# Fitting an antibody to a tyrosine-rich loop and its neighboring helices

This site asks an antibody to handle two kinds of surface at once: a loop with tyrosine rings and backbone groups available for hydrogen bonding, and helices where hydrophobic side chains lie among charged ones. Covering the nonpolar parts risks burying a charge without a partner. The target is a large polyvalent protein-associated domain-containing protein from Eubacteriales, possibly just one domain of it.

Target sequence: MLGRLISDCEYYLGYGYRDPDKLWAHDEKEQIEKIKKIWLSFSELEKPEWLTWEQIIAYEKEMCK

Starting antibody Fv: VH: EVQLQQSGPELEKPGASVKISCKASGYAFFMLTFNWVKQSNGKSLEWIGNIAARNGGTSYNQKFKGRATLTVDKSSSTAYMQLKSLTSEDSAVYYCARSLFQGPLLDYWGQGTTLTVSS VL: DIQMTQSPASLSASVGETVTITCRASKNINNRVAWYQQKQGKSPQLLVYNAKKLGEGVPSRFSGSGSGTQFSLKINSLQPEDFGSYYCQHLVNPPVTFGGGTKLEIK

The two are predicted to dock like this:
Amino acid sequence: MLGRLISDCEYYLGYGYRDPDKLWAHDEKEQIEKIKKIWLSFSELEKPEWLTWEQIIAYEKEMCK
Amino acid sequence: EVQLQQSGPELEKPGASVKISCKASGYAFFMLTFNWVKQSNGKSLEWIGNIAARNGGTSYNQKFKGRATLTVDKSSSTAYMQLKSLTSEDSAVYYCARSLFQGPLLDYWGQGTTLTVSS
Amino acid sequence: DIQMTQSPASLSASVGETVTITCRASKNINNRVAWYQQKQGKSPQLLVYNAKKLGEGVPSRFSGSGSGTQFSLKINSLQPEDFGSYYCQHLVNPPVTFGGGTKLEIK
């Protein structure tokens, strides 16, 4: 689930040209909120090594202007 | 804030090489793709190529393939464009511009670097 | 490769007028076009992407339109700071190509 949400953000910012219909949530803020919720639901041992909180904030800054 | 700061003007002779830098600040570096654009006579724009910061993956305009080399230095958040075998036709302003995740939208541009090639 | 044909090459207009610059793509690119403004002695800056979406901080007197192969940039009520050069770019796939540019001079 988290991988799909991030992949949609990468497409949105790249070849998707900021089209919210390319996002799972169809909305930039809802997309980021969903990502944050899932990421925070992991224990520290279960946090995915491929995604940091700093990266989530970077997606937010680029997507939620 | 998002900034791309390019190295200063270059004066070279035909046959030489030049290396122009572009330092990114105010970005999450992992998202960046550095695009290089040539502007001739203050008018026409030509895309030279790009390089992804995350993996160093490159794409080149066929006109510049073999003469242009794009690199990145992750530790300094800096991209480089080297152009070799210079001729007077290479006299131009060279821009770096960012896009994200291999997309071609150039939403921020550096200030440009003037290259003069004369005998 | 996709070629972008831009017209006119130059344009003179007075402050307060409305002008339109056009761009034609050599193939259907849906809405995948951007417009850039380059003021004299400055680097290009993004105005419009996806044919009609305004870049951050771009005044509402700028608007883009079109789809398929025909695209327009419209500038309502020209201001002195609007003179300069304008370029279209396709947003489809490498190689990236630009229109030939339009120089807007205010008289």
């Amino acid at each position: 689930m988290l991988g799909r949400l991030i992949s949609d953000c990468e497409y949105y910012l790249g070849y998707g040209y900021r089209d919210p219909d390319k996002l799972w949530a169809h909305d930039e803020k809802e997309q980021i909120e969903k990502i944050k919720k899932i990421w925070l639901s992991f224990s520290e041992l279960e946090k995915p090594e491929w995604l940091t909180w700093e990266q989530i904030i970077a997606y937010e800054k680029e997507m939620c202007k | 804030e998002v900034q791309l700061q390019q190295s200063g003007p270059e004066l070279e002779k035909p046959g030489a090489s030049v290396k122009i830098s572009c330092k990114a600040s105010g970005y999450a570096f992992f998202m960046l793709t550095f695009n290089w654009v040539k502007q001739s006579n203050g008018k026409s724009l030509e895309w030279i190529g790009n390089i992804a910061a995350r993996n160093g993956g490159t794409s080149y305009n066929q006109k510049f393939k073999g003469r242009a080399t794009l690199t990145v230095d992750k530790s300094s958040s800096t991209a480089y464009m080297q152009l070799k075998s210079l001729t007077s036709e290479d006299s131009a302003v060279y821009y770096c511009a960012r896009s994200l995740f291999q997309g071609p939208l150039l939403d921020y541009w550096g200030q440009g670097t003037t290259l003069t090639v004369s005998s | 490769d996709i070629q972008m044909t831009q017209s006119p090459a130059s344009l003179s207009a007075s402050v307060g007028e409305t002008v339109t610059i056009t761009c034609r793509a050599s193939k259907n690119i849906n809405n995948r076009v951007a417009w850039y403004q380059q003021k004299q002695g400055k680097s290009p800056q993004l105005l419009v992407y996806n044919a009609k979406k305004l870049g951050e901080g771009v005044p509402s007197r700028f608007s883009g339109s079109g789809s398929g192969t025909q695209f327009s940039l419209k500038i309502n009520s020209l201001q002195p700071e609007d003179f300069g050069s304008y370029y279209c770019q396709h947003l489809v796939n490498p190689p990236v190509t630009f229109g030939g540019g339009t120089k807007l001079e205010i008289k």

Every structure here is predicted, and every outcome is calculated from those models rather than measured. Numbering is sequential along each chain, and antibody residues are labeled heavy or light.

At the outset, heavy F30, M31, L100 and F101 cover the helical surface around target L13, A58 and Y59. Heavy CDR3 and the light chain meet target Y15 and Y17 in the loop.

## Trial 1: heavy R98->K, G103->I, P104->G and light V92->I

Combining heavy R98->K, G103->I and P104->G with light V92->I is strongly disfavored by the calculation. Heavy I103 rests against target Y15, but heavy G104 gives up the proline's packing with target Y15 and Y17, and heavy K98 loses the salt bridge to target E62. Light I92, like the valine, only grazes the target. The backbone of heavy Q102 also loses its hydrogen bond to target Y15, although light R32 gains one. CDR3 may be seated less well, but no single mutation can be blamed.

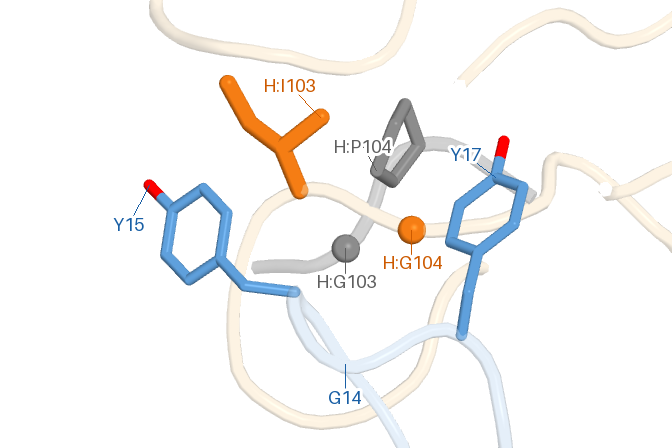
Heavy G103->I and P104->G beside target G14, Y15 and Y17, with old side chains gray, new ones orange and target residues blue. Here and below, any dashes link polar atoms that lie close in one sampled model; a bond that most other predictions lack is treated as absent in the text.

## Trial 2: heavy G57->D

The calculation is indifferent to heavy G57->D. Neither residue at this CDR2 position engages the target, so the new carboxylate has no partner there.

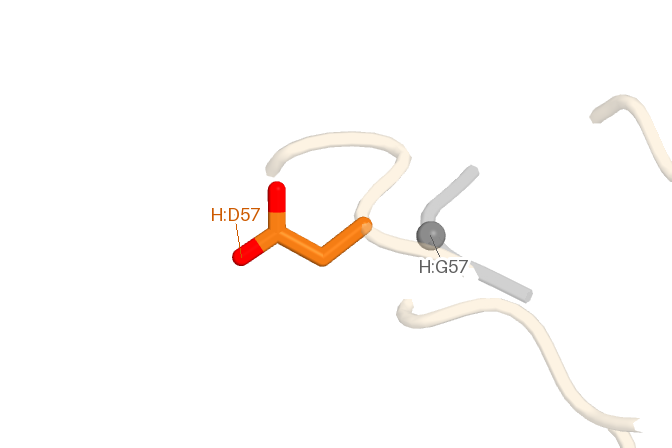
Heavy G57->D, with no target residue close enough to draw.

## Trial 3: heavy R98->M

Heavy R98->M is neither favored nor disfavored. The arginine, at the base of CDR3, pairs with target E62 but also lies near the positive target R18 and K65. Methionine removes attraction and repulsion together, and the two plausibly cancel. Light R32 gains a hydrogen bond to the backbone of target Y15, without net benefit.

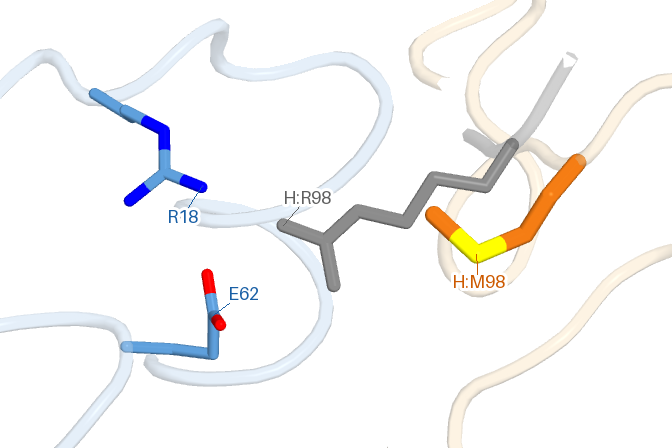
Heavy R98->M with target R18 and E62.

## Trial 4: heavy Q102->Y

Heavy Q102->Y leaves the calculation about where it was. Glutamine's packing against target Y15 disappears, while the hydrogen bond from this CDR3 position's backbone survives. The main chain seems to be the useful part here.

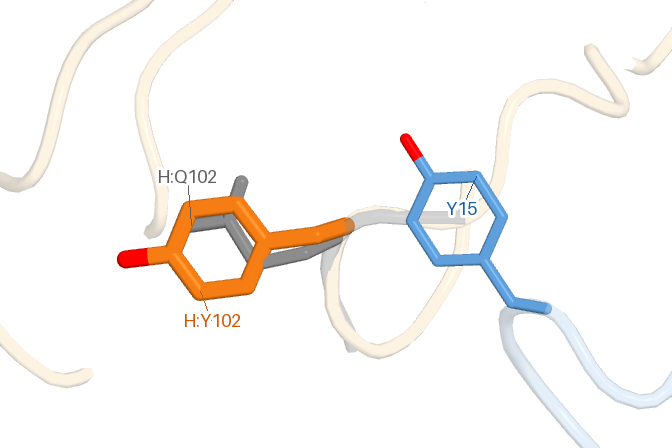
Heavy Q102->Y next to target Y15.

## Trial 5: heavy R98->L

Heavy R98->L comes out level with the starting design. Like methionine, leucine sheds both the salt bridge and the like-charge neighbors, and light R32 again finds the backbone of target Y15. This supports the idea that the arginine's charge contributes little on balance.

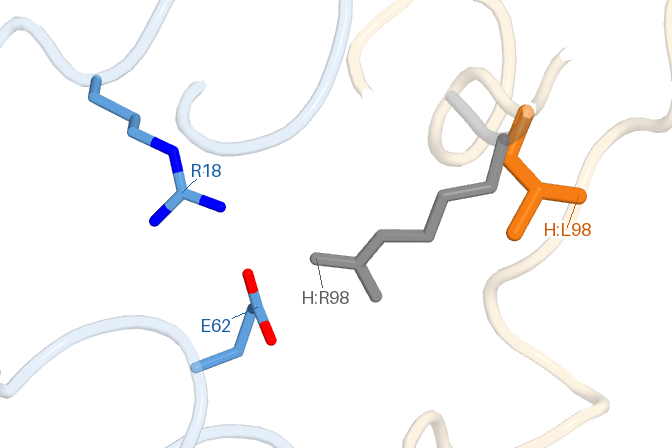
Heavy R98->L with target R18 and E62.

## Trial 6: heavy F101->Y

For heavy F101->Y, the calculation shows no preference. Either ring lies against target E10, L13 and Y59, and tyrosine adds a hydrogen bond to target Y59. That bond may only repay the cost of stripping water from the hydroxyl. The starting design remains the best design so far.

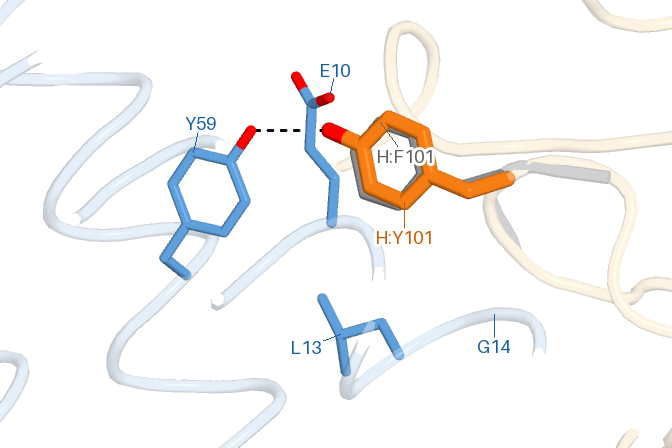
Heavy F101->Y among target E10, L13, G14 and Y59.

## Trial 7: heavy Q102->G

Heavy Q102->G is favored by the calculation and is carried forward. Glycine keeps the backbone hydrogen bond to target Y15 and drops the side-chain packing. Tyrosine does the same without benefit, so the gain may come from glycine's freedom to adopt backbone angles that strain other residues. In CDR1, heavy Y27 also comes to rest against target A58 and K61, which could contribute.

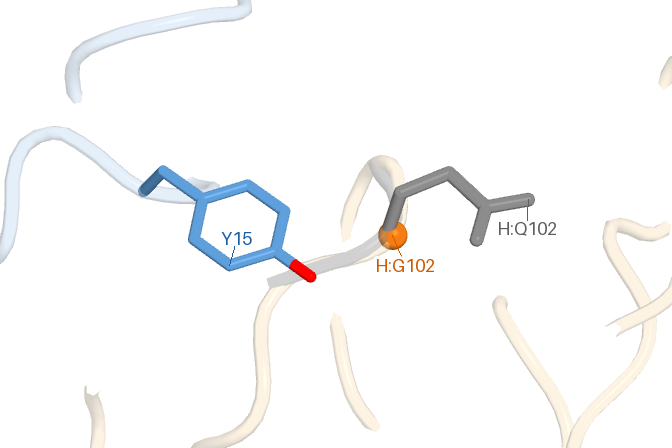
Heavy Q102->G next to target Y15.

## Trial 8: heavy Y27->S, F30->Y, G102->D and Y108->H

Together, heavy Y27->S, F30->Y, G102->D and Y108->H are disfavored relative to the best design so far. Heavy S27 no longer reaches target A58 or K61, and heavy Y30 keeps target Q55 but leaves A58 and Y59. Heavy D102 touches target Y15 without the backbone hydrogen bond, while heavy position 108 stays off the interface. A new bond from the backbone of heavy G26 to target K61 apparently cannot offset these losses.

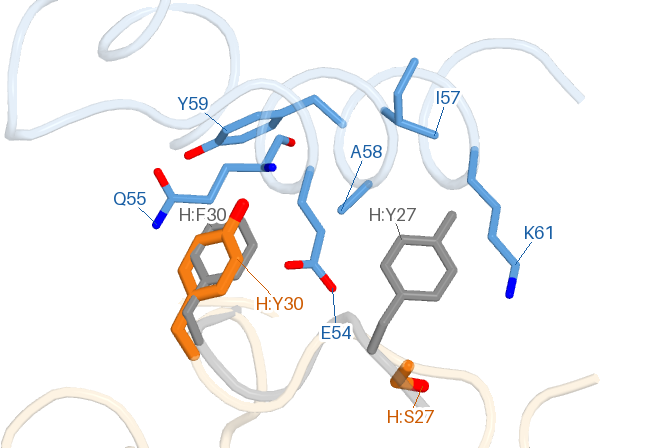
Heavy F30->Y and Y27->S with target E54, Q55, I57, A58, Y59 and K61.

## Trial 9: heavy Y27->F, F30->Y, R54->K and R98->M

The set of heavy Y27->F, F30->Y, R54->K and R98->M is strongly disfavored. The ring at heavy 27 moves from target A58 and K61 to E62, and heavy Y30 also leaves target A58. Heavy K54 preserves the salt bridge to target E10, whereas heavy M98 loses the one to target E62, a loss tolerated earlier. Heavy F30->Y recurs from the previous trial, suggesting that a hydroxyl suits this patch poorly, though it is never tested alone.

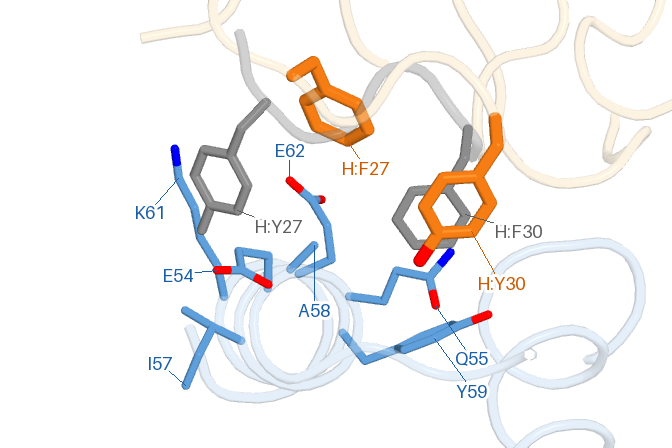
Heavy F30->Y and Y27->F with target E54, Q55, I57, A58, Y59, K61 and E62.

## Trial 10: light N50->D

Light N50->D is disfavored by the calculation. This CDR2 asparagine hydrogen bonds to the backbone of target Y17. Aspartate stays against that residue but loses the bond, probably because a carboxylate cannot donate hydrogen as an amide does. Light Y49 also slips away from target R18.

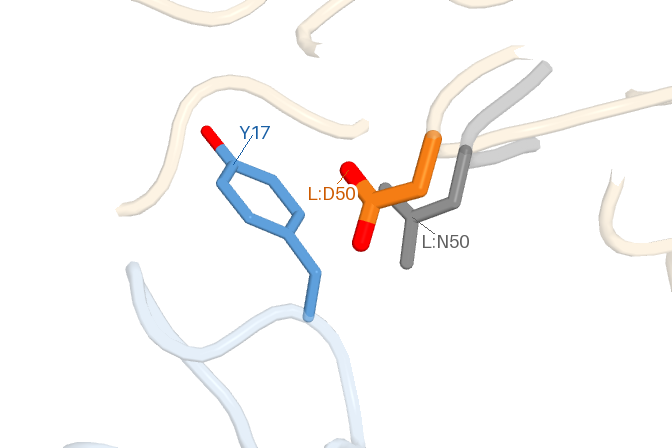
Light N50->D beside target Y17.

## Trial 11: heavy P104->L

With heavy P104->L, the design is favored and becomes the best design so far. Proline's contact with target Y15 gives way to a hydrogen bond from the leucine backbone to target Y17, and heavy L105 now leans on that tyrosine, while light N50 eases off it. Removing proline frees a backbone NH, a likely source of the gain. Glycine offers an NH too, yet makes no such bond in trial 1, so the side chain or its surroundings probably also matter.

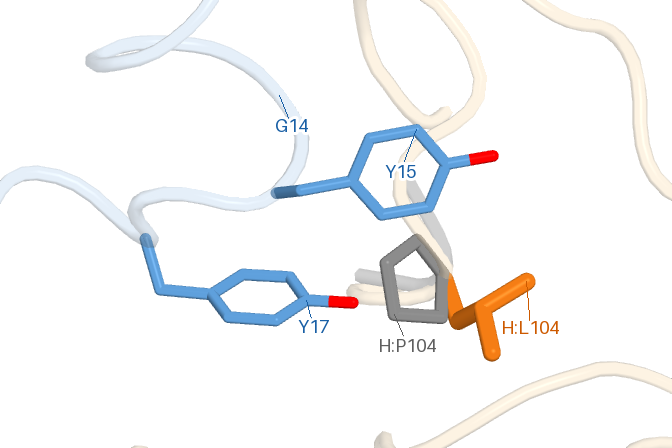
Heavy P104->L with target G14, Y15 and Y17.

## Trial 12: heavy G102->L, G103->W, L105->Q and light Y49->R

Heavy G102->L, G103->W and L105->Q, joined by light Y49->R, are strongly disfavored. The original residues line the target loop from G14 to R18, but the mutant cannot be placed reliably, so its contacts are unknown. Bulk replacing the glycines could crowd the loop, and the framework arginine could repel target R18, though both ideas are conjecture.

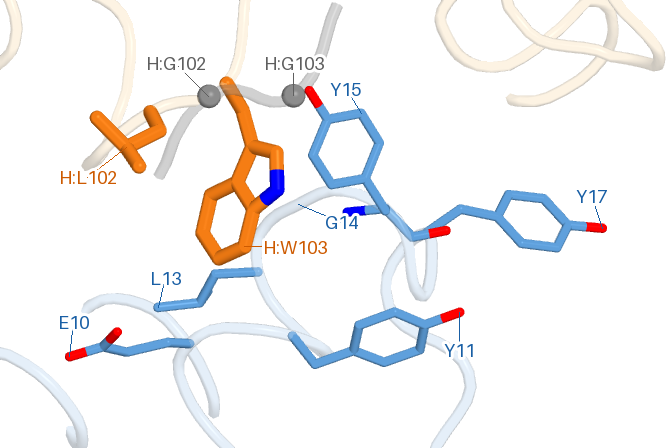
Heavy G103->W and G102->L with target E10, Y11, L13, G14, Y15 and Y17.

## Trial 13: light N30->D

Light N30->D makes no appreciable difference to the calculation and is not kept. The chemistry matches trial 10, but this CDR1 asparagine has no bond with the target to lose, and aspartate finds none.

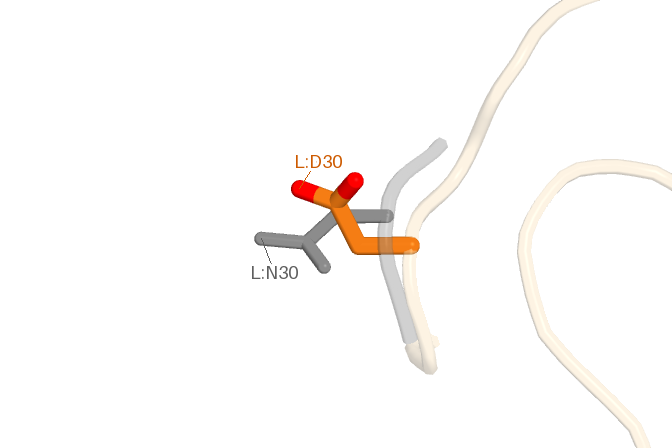
Light N30->D, with no target residue close enough to draw.

## Trial 14: heavy Y27->F, A52->S, G103->A and light N31->K

Heavy Y27->F, A52->S and G103->A with light N31->K are favored, and all are carried forward. Where glycine only brushes target G14, Y15 and Y17, heavy A103 nestles against them. The other positions make no lasting contact before or after, heavy Y27 having already drifted off the target. Light R32 gains a hydrogen bond to the backbone of target Y15, and light Y49 settles against target Y17. A methyl group filling a small gap is an attractive explanation, but this trial does not isolate it.

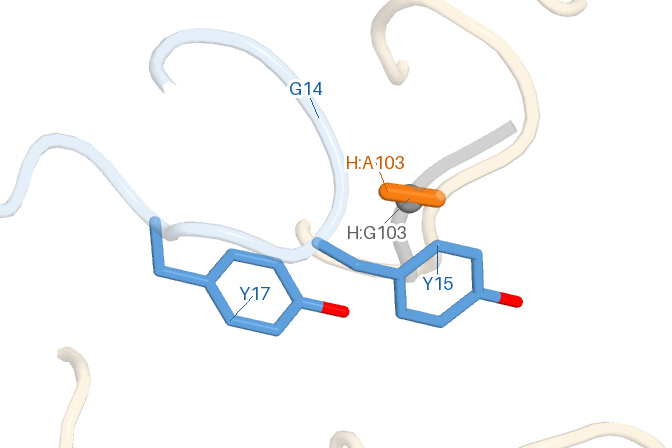
Heavy G103->A with target G14, Y15 and Y17.

## Trial 15: heavy R98->H, L100->P, G102->P and light N50->Y

The combination of heavy R98->H, L100->P, G102->P and light N50->Y is strongly disfavored. Heavy H98 loses the salt bridge to target E62. Heavy P100 still touches target L13, but heavy P102, lacking an NH, loses the backbone bond to target Y15, and heavy A103 leaves both loop tyrosines. Light Y50 and K53 gain contacts with target Y17, yet these apparently cannot rescue a CDR3 that the prolines probably distort.

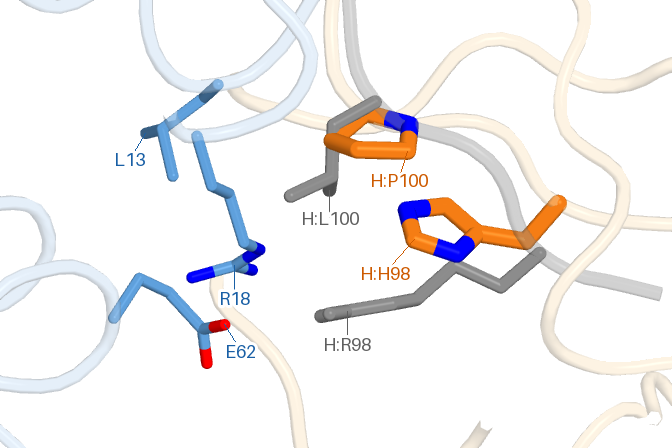
Heavy L100->P and R98->H with target L13, R18 and E62.

## The resulting design and what this target wants

The best design overall comes from trial 14 and is strongly favored over the start. It carries heavy Y27->F, A52->S, Q102->G, G103->A and P104->L, plus light N31->K.

Its sequence: VH: EVQLQQSGPELEKPGASVKISCKASGFAFFMLTFNWVKQSNGKSLEWIGNISARNGGTSYNQKFKGRATLTVDKSSSTAYMQLKSLTSEDSAVYYCARSLFGALLLDYWGQGTTLTVSS VL: DIQMTQSPASLSASVGETVTITCRASKNINKRVAWYQQKQGKSPQLLVYNAKKLGEGVPSRFSGSGSGTQFSLKINSLQPEDFGSYYCQHLVNPPVTFGGGTKLEIK

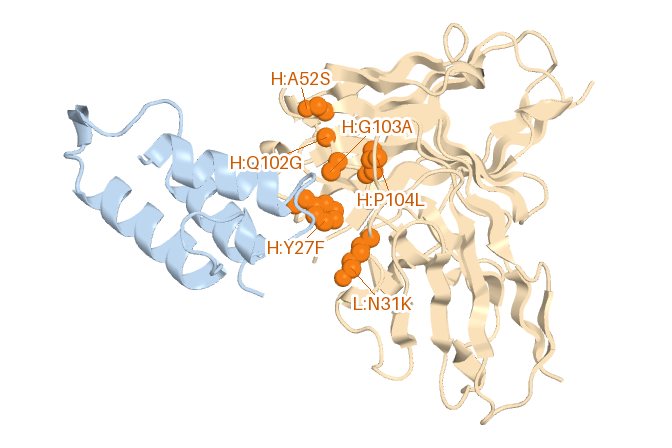
The whole final complex, with the target pale blue, the binder pale orange and side chains that differ from the start as orange spheres.

The predictions favor a heavy CDR3 whose backbone lies close along target Y15 and Y17. That means glycine at heavy 102, probably a small side chain at heavy 103, and leucine at heavy 104. Heavy L105 and light R32, Y49 and L91 surround target Y17, and light 50 does better as an amide than an acid.

On the helices, the favored models keep hydrophobic heavy F30, M31 and L100, with either phenylalanine or tyrosine at heavy 101. Heavy R54 pairs with target E10, and light E56 with target K65, while the charge at heavy 98 appears dispensable.

With the caution that these changes come only in combinations, the predictions argue against tyrosine at heavy 30, bulk at heavy 103, and prolines at heavy 100 and 102. Acidic residues added away from the interface bring no predicted gain in binding.